# Designing a nanobody against a YdhG-like protein

The target is a YdhG-like domain-containing protein from Alphaproteobacteria. The site is mostly helical, with adjoining loops, and mixes charged and hydrophobic side chains.

Target sequence: MTGVAAYIAAQPSETRARLSQLRALIHEVAQGDPRIGPLSESLKWGQPSFAAATGTPLRLEARDGGGIALLTHCQTSVISEMREALGTNVRFEGNRAMLLDASAPVPQDALRLMIHRALTYRL

Starting nanobody: QVQLQESGGGLEQPGGSLRLSCATSGVSPNASYLGWYRQAPGKQRELVATFIGRTSVYYADFVEGRFTISRDNAKNTVYLQMNGLRPEDTAVYYCHAMVRRGGTFPLESYWGQGTQVTVSS

Numbering runs sequentially along each chain rather than following an antibody scheme. Every structure and outcome here is a computer prediction, not a measurement. Substitutions are always in the binder, and each variant is built on and compared with the incumbent, the best design so far.

## Y59F/S109D

The starting nanobody has no reliable docking position. What does Y59F in CDR2 do together with S109D in CDR3?

Prediction: The effect is negative. The variant also fails to settle, so no contacts explain the loss.

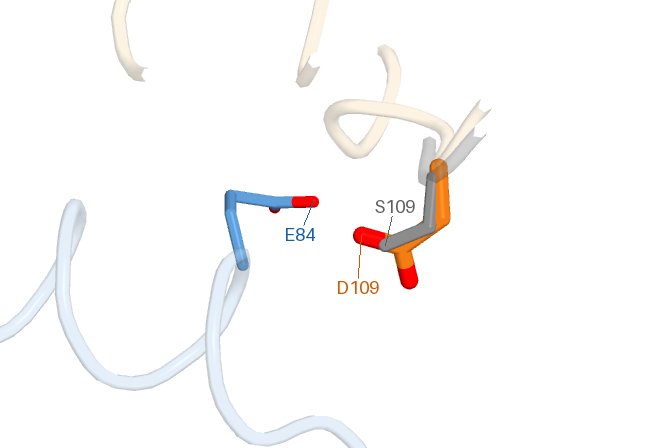
S109D near target Glu84, with the old binder laid onto the new pose; old side chains are gray, new ones orange and target residues blue. Dashes in these pictures mark polar contacts in a single prediction; the text follows the consensus of the predictions, so the two can differ.

## Y58L

CDR2's Tyr58 has no dependable contacts yet. What happens with leucine there?

Prediction: The effect is strongly positive, and this variant becomes the incumbent. Leu58 rests against target Arg112 and Leu113, where the tyrosine ring may have been too bulky.

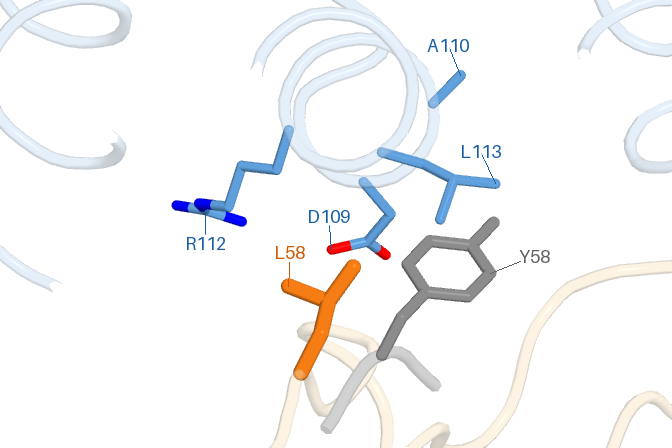
Y58L with target Asp109, Ala110, Arg112 and Leu113.

## Y33T/E108N

CDR1's Tyr33 lies against target Leu113, His116 and Arg117, hydrogen-bonding to His116, Thr120 and the Arg117 backbone. CDR3's Glu108 grazes target Glu84. How do threonine and asparagine compare?

Prediction: The pair has a large negative effect. The pose shifts, Thr33 only brushes target Ala85, Leu86 and Leu113, and Asn108 finds no lasting partner. Losing the tyrosine's bonds is a likely cause, though both positions change.

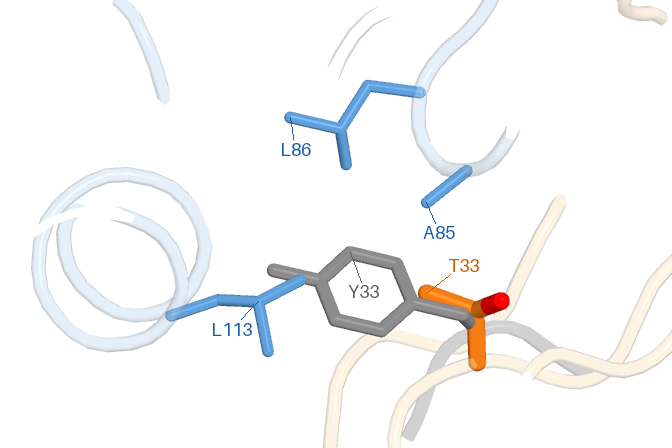
Y33T with target Ala85, Leu86 and Leu113, the old binder laid onto the new pose.

## P106L/E108Y

In CDR3, Pro106 touches target Ser77 and Glu108 skims Glu84. What if both grow larger?

Prediction: The effect is neutral, so the incumbent stays. Leu106 reaches target Ser77 and Glu81, while Tyr108 makes no steady contact. Binder Phe105 gains a backbone hydrogen bond to target Arg117 and binder Ser109 loses one to Glu84, changes that may cancel.

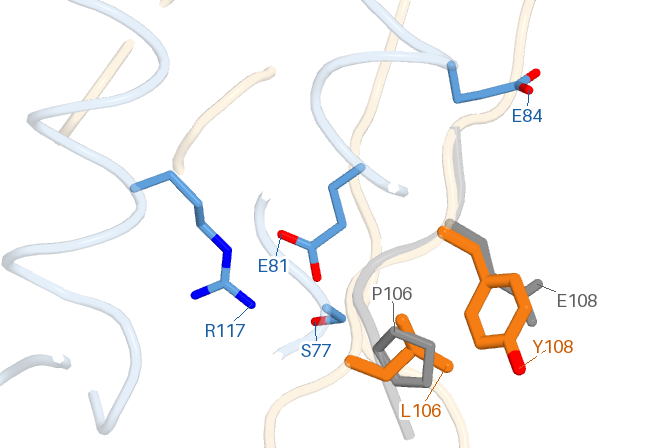
P106L/E108Y with target Ser77, Glu81, Glu84 and Arg117.

## L107D

CDR3's Leu107 nestles against target Glu81 and Arg117, its backbone hydrogen-bonded to Glu81. Can aspartate take its place?

Prediction: Here the effect is sharply negative, and no reliable pose remains. Aspartate probably gives up the packing while bringing a like charge close to Glu81.

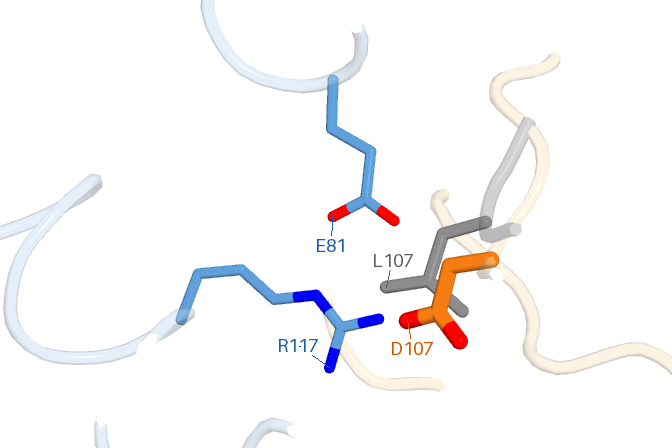
L107D with target Glu81 and Arg117.

## S32Y/Y33E

In CDR1, Ser32 brushes target Arg35, while Tyr33 bonds to His116, Thr120 and Arg117. What if the tyrosine moves back one position and glutamate replaces it?

Prediction: A large negative effect results. Tyr32 takes over bonds to target His116 and the Arg117 backbone, but Glu33 merely grazes Leu113. Binder Ile52 loses its backbone bonds, and His96 replaces Tyr37 against target Ala85. The relocated ring apparently cannot support the same fit.

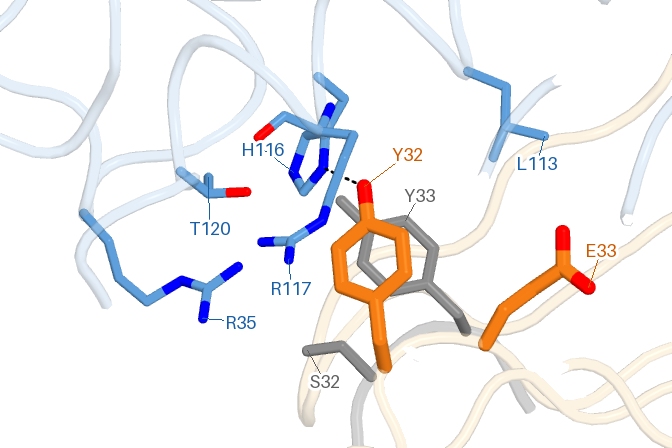
S32Y/Y33E with target Arg35, Leu113, His116, Arg117 and Thr120.

## I52R

CDR2's Ile52 leans on target His116, and its backbone hydrogen-bonds to Arg35 and His116. How does arginine fare?

Prediction: The effect is positive, giving a new incumbent. Arg52 still meets His116, but those backbone bonds disappear, as does binder Tyr33's bond to target Thr120. The contacts do not explain the gain.

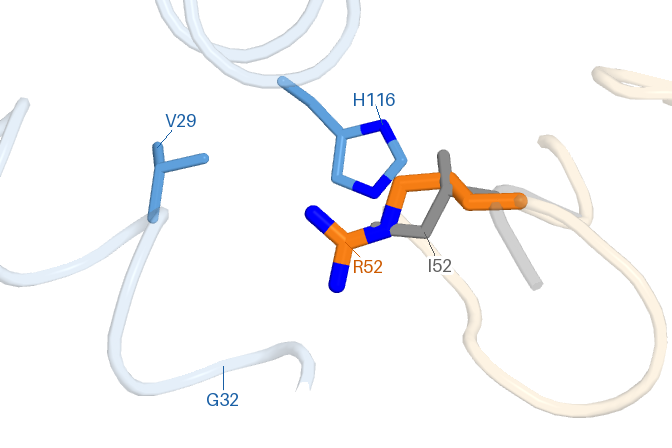
I52R with target Val29, Gly32 and His116.

## G53V/S109D

CDR2's Gly53 lightly touches target Arg35, and CDR3's Ser109 skims Glu84 and Ala85. What follows from valine and aspartate?

Prediction: Together their effect is strongly negative, leaving docking uncertain. Crowding at 53 or repulsion from target Glu84 could be responsible.

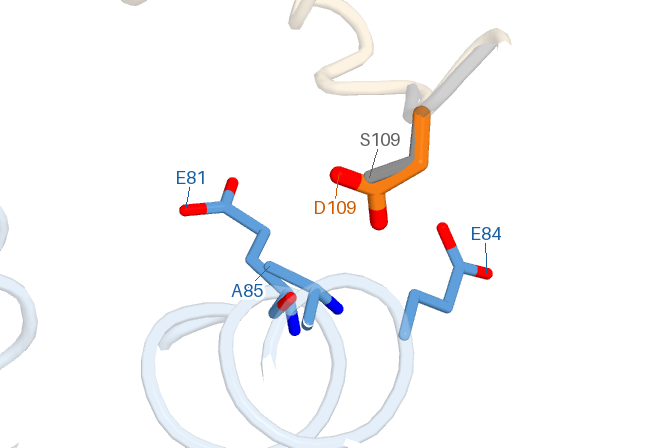
S109D with target Glu81, Glu84 and Ala85, the variant laid onto the earlier pose.

## T50D/S109R

CDR2's Thr50 grazes target Leu113, and binder Ser109 sits by Glu84 and Ala85. What do charges at both positions do?

Prediction: The effect is heavily negative, with no dependable pose. Arginine could complement Glu84 but may be too large, and aspartate may sit poorly beside hydrophobic Leu113. Neither is tested alone.

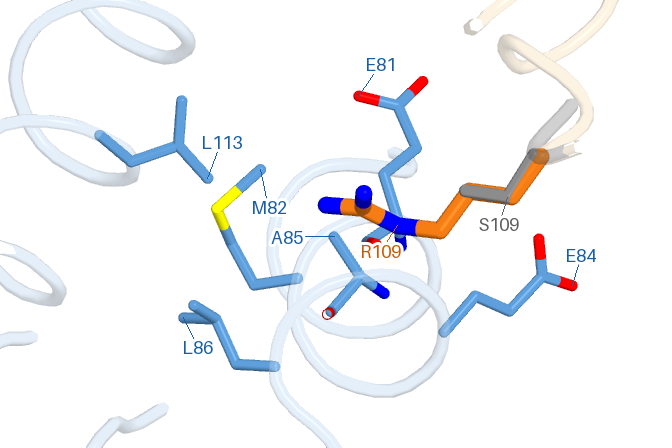
S109R with target Glu81, Met82, Glu84, Ala85, Leu86 and Leu113, the variant laid onto the earlier pose.

## Y33F

Binder Tyr33 contacts target Leu113 and hydrogen-bonds to His116 and the Arg117 backbone. What happens without its hydroxyl?

Prediction: The negative effect is large, and the binder no longer docks convincingly. Since phenylalanine keeps the ring, the hydroxyl's hydrogen bonds appear central.

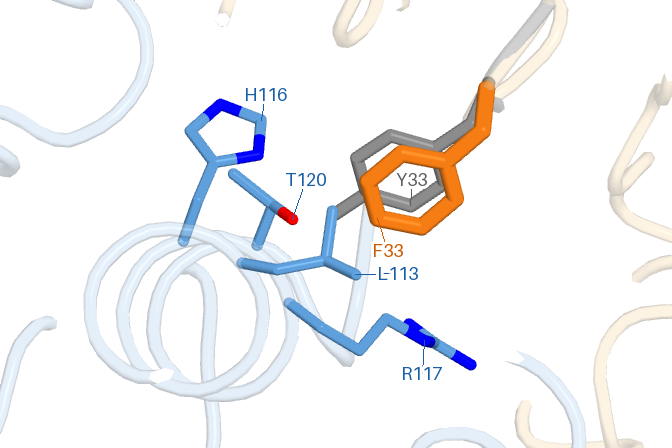
Y33F with target Leu113, His116, Arg117 and Thr120.

## G53V

Binder Gly53 makes only faint contact with target Arg35. What does valine do by itself?

Prediction: Its effect is strongly negative, even though Val53 presses against Arg35 and forms a backbone hydrogen bond to it. Contacts do not account for this; the loop may need backbone angles that glycine adopts more easily.

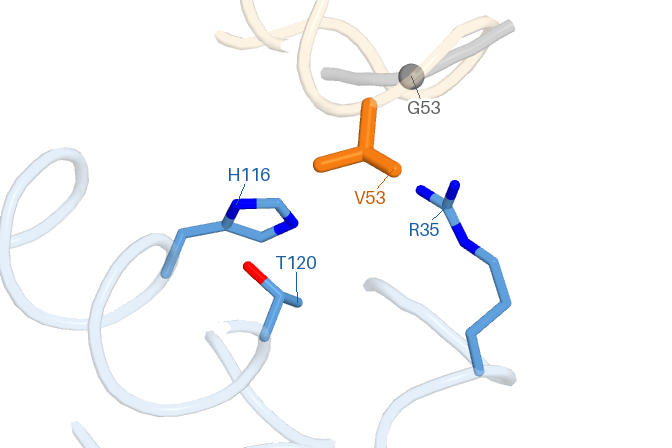
G53V with target Arg35, His116 and Thr120.

## Y33L/F105S

Binder Tyr33 engages target Leu113, His116 and Arg117, while CDR3's Phe105 rests on Tyr121. What if both rings go?

Prediction: The effect is severely negative, and no trustworthy pose emerges. Like phenylalanine, leucine lacks the hydroxyl, which could suffice to explain this. Ser105's share is unknown.

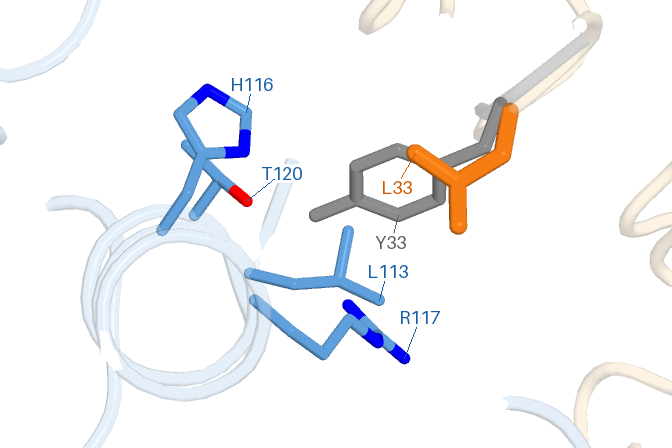
Y33L with target Leu113, His116, Arg117 and Thr120, the variant laid onto the earlier pose.

## P106R/E108Y

Binder Pro106 now lies against target Glu81, and Glu108 still skims Glu84. How do arginine and tyrosine perform?

Prediction: A positive effect makes this the incumbent. Arg106 touches target Ser77, hydrogen-bonds to Ser80 and forms a salt bridge with Glu84, which Tyr108 only brushes. Binder Phe105 gains a backbone bond to target Arg117 and contact with Arg122. Charge matching on this acidic helix is a plausible reason, although neither substitution is isolated.

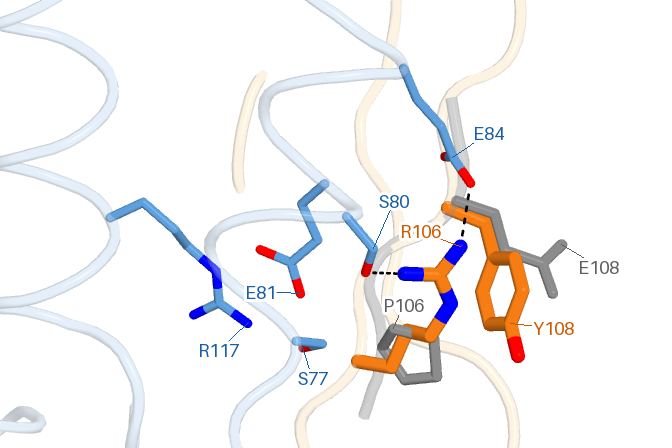
P106R/E108Y with target Ser77, Ser80, Glu81, Glu84 and Arg117.

## S109D

Binder Ser109 now sits against target Glu84, with a backbone hydrogen bond to it. What does aspartate do alone?

Prediction: The effect is strongly negative, and docking becomes unreliable. Repulsion from Glu84 is the likely cause, consistent with both earlier variants carrying S109D.

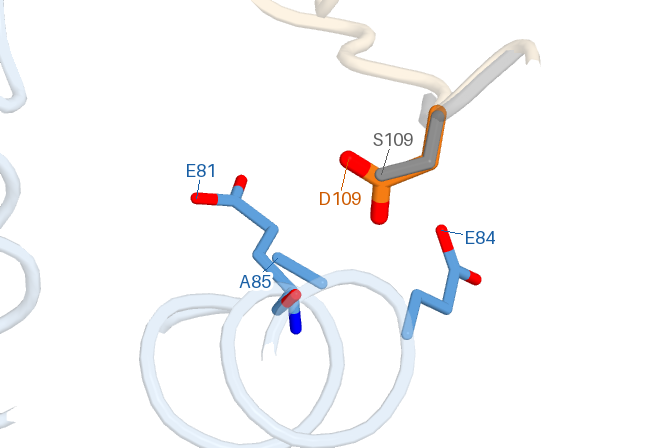
S109D with target Glu81, Glu84 and Ala85, the variant laid onto the earlier pose.

## F105V

Binder Phe105 contacts target Tyr121 and Arg122, and its backbone bonds to Arg117. How does the smaller valine compare?

Prediction: The effect is negligible, and the incumbent stands. Val105 keeps the backbone bond and Tyr121 contact, suggesting that reaching Arg122 matters little. Binder Arg45 loses its hydrogen bond to the target's Glu84 backbone.

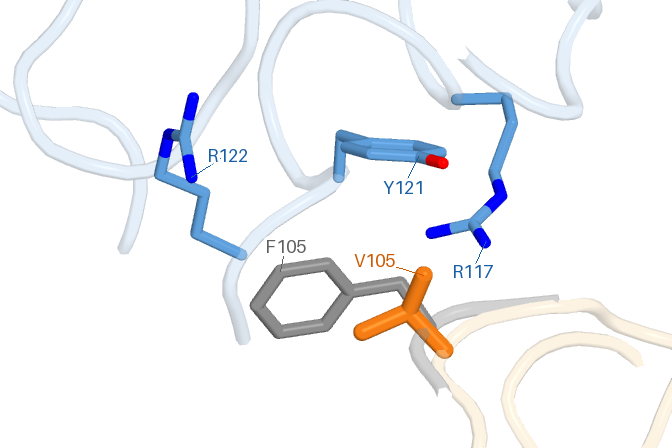
F105V with target Arg117, Tyr121 and Arg122.

## L58Q

Binder Leu58 rests against target Arg112 and Leu113. What changes with polar glutamine?

Prediction: Neither a positive nor a negative effect emerges, so leucine stays. Gln58 keeps the Arg112 contact and trades Leu113 for a hydrogen bond to the target's Asp109 backbone; binder Arg45's bond again drops out. Moderate size may matter more here than hydrophobicity.

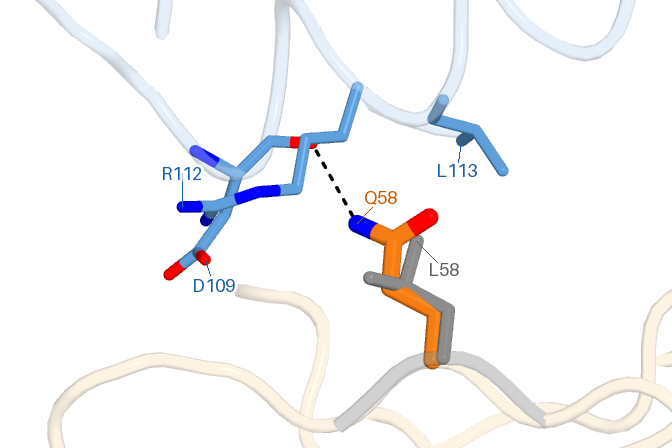
L58Q with target Asp109, Arg112 and Leu113.

## F105L

Binder Phe105 spans target Tyr121 and Arg122 while bonding to Arg117. What about leucine?

Prediction: The effect is neutral, and the variant is not kept. Leu105 holds the same contacts as valine, so an aromatic ring seems optional. Binder Arg52 gains a backbone bond to target Arg35, while Arg45 loses its bond to Glu84.

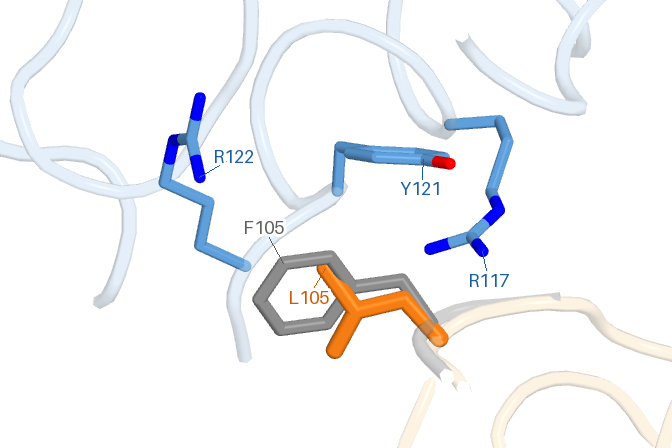
F105L with target Arg117, Tyr121 and Arg122.

## The resulting design

The best design carries I52R/Y58L/P106R/E108Y. Its interface is confidently modelled, and the predicted effect relative to the start is strongly positive.

Final sequence: QVQLQESGGGLEQPGGSLRLSCATSGVSPNASYLGWYRQAPGKQRELVATFRGRTSVLYADFVEGRFTISRDNAKNTVYLQMNGLRPEDTAVYYCHAMVRRGGTFRLYSYWGQGTQVTVSS

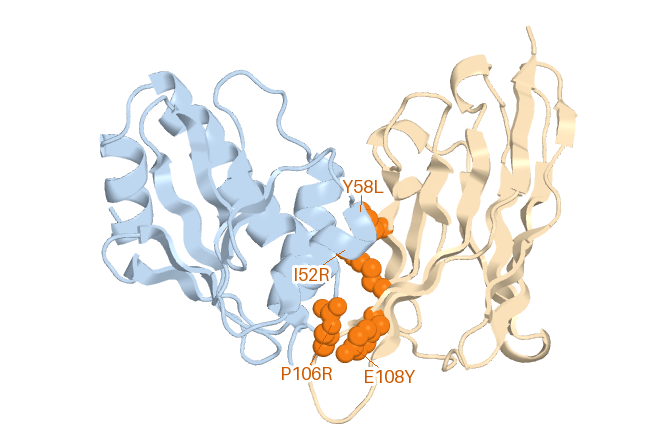
The final complex, with the target pale blue, the binder pale orange and side chains that differ from the start as orange spheres.

## What does this target want from a binder?

Against target Leu113, His116 and Arg117, the predictions favor tyrosine at binder position 33, hydroxyl included. Nearby they favor arginine over isoleucine at 52, glycine at 53, and a medium-sized leucine or glutamine at 58.

Facing target Glu81 and Glu84, they favor Arg106 (tested together with Tyr108), Leu107 and a small, uncharged Ser109. Position 105 accepts phenylalanine, leucine or valine against target Tyr121.

The modelled interface also uses positions never varied. Binder Tyr37 and Trp111 cover target Ala85, Gln44 hydrogen-bonds to Thr88, Asp61 forms a salt bridge with Arg112, and Met98 meets Glu81.

The predictions argue against aspartate at binder positions 107 or 109, valine at 53, tyrosine at 58, and every tested replacement of Tyr33.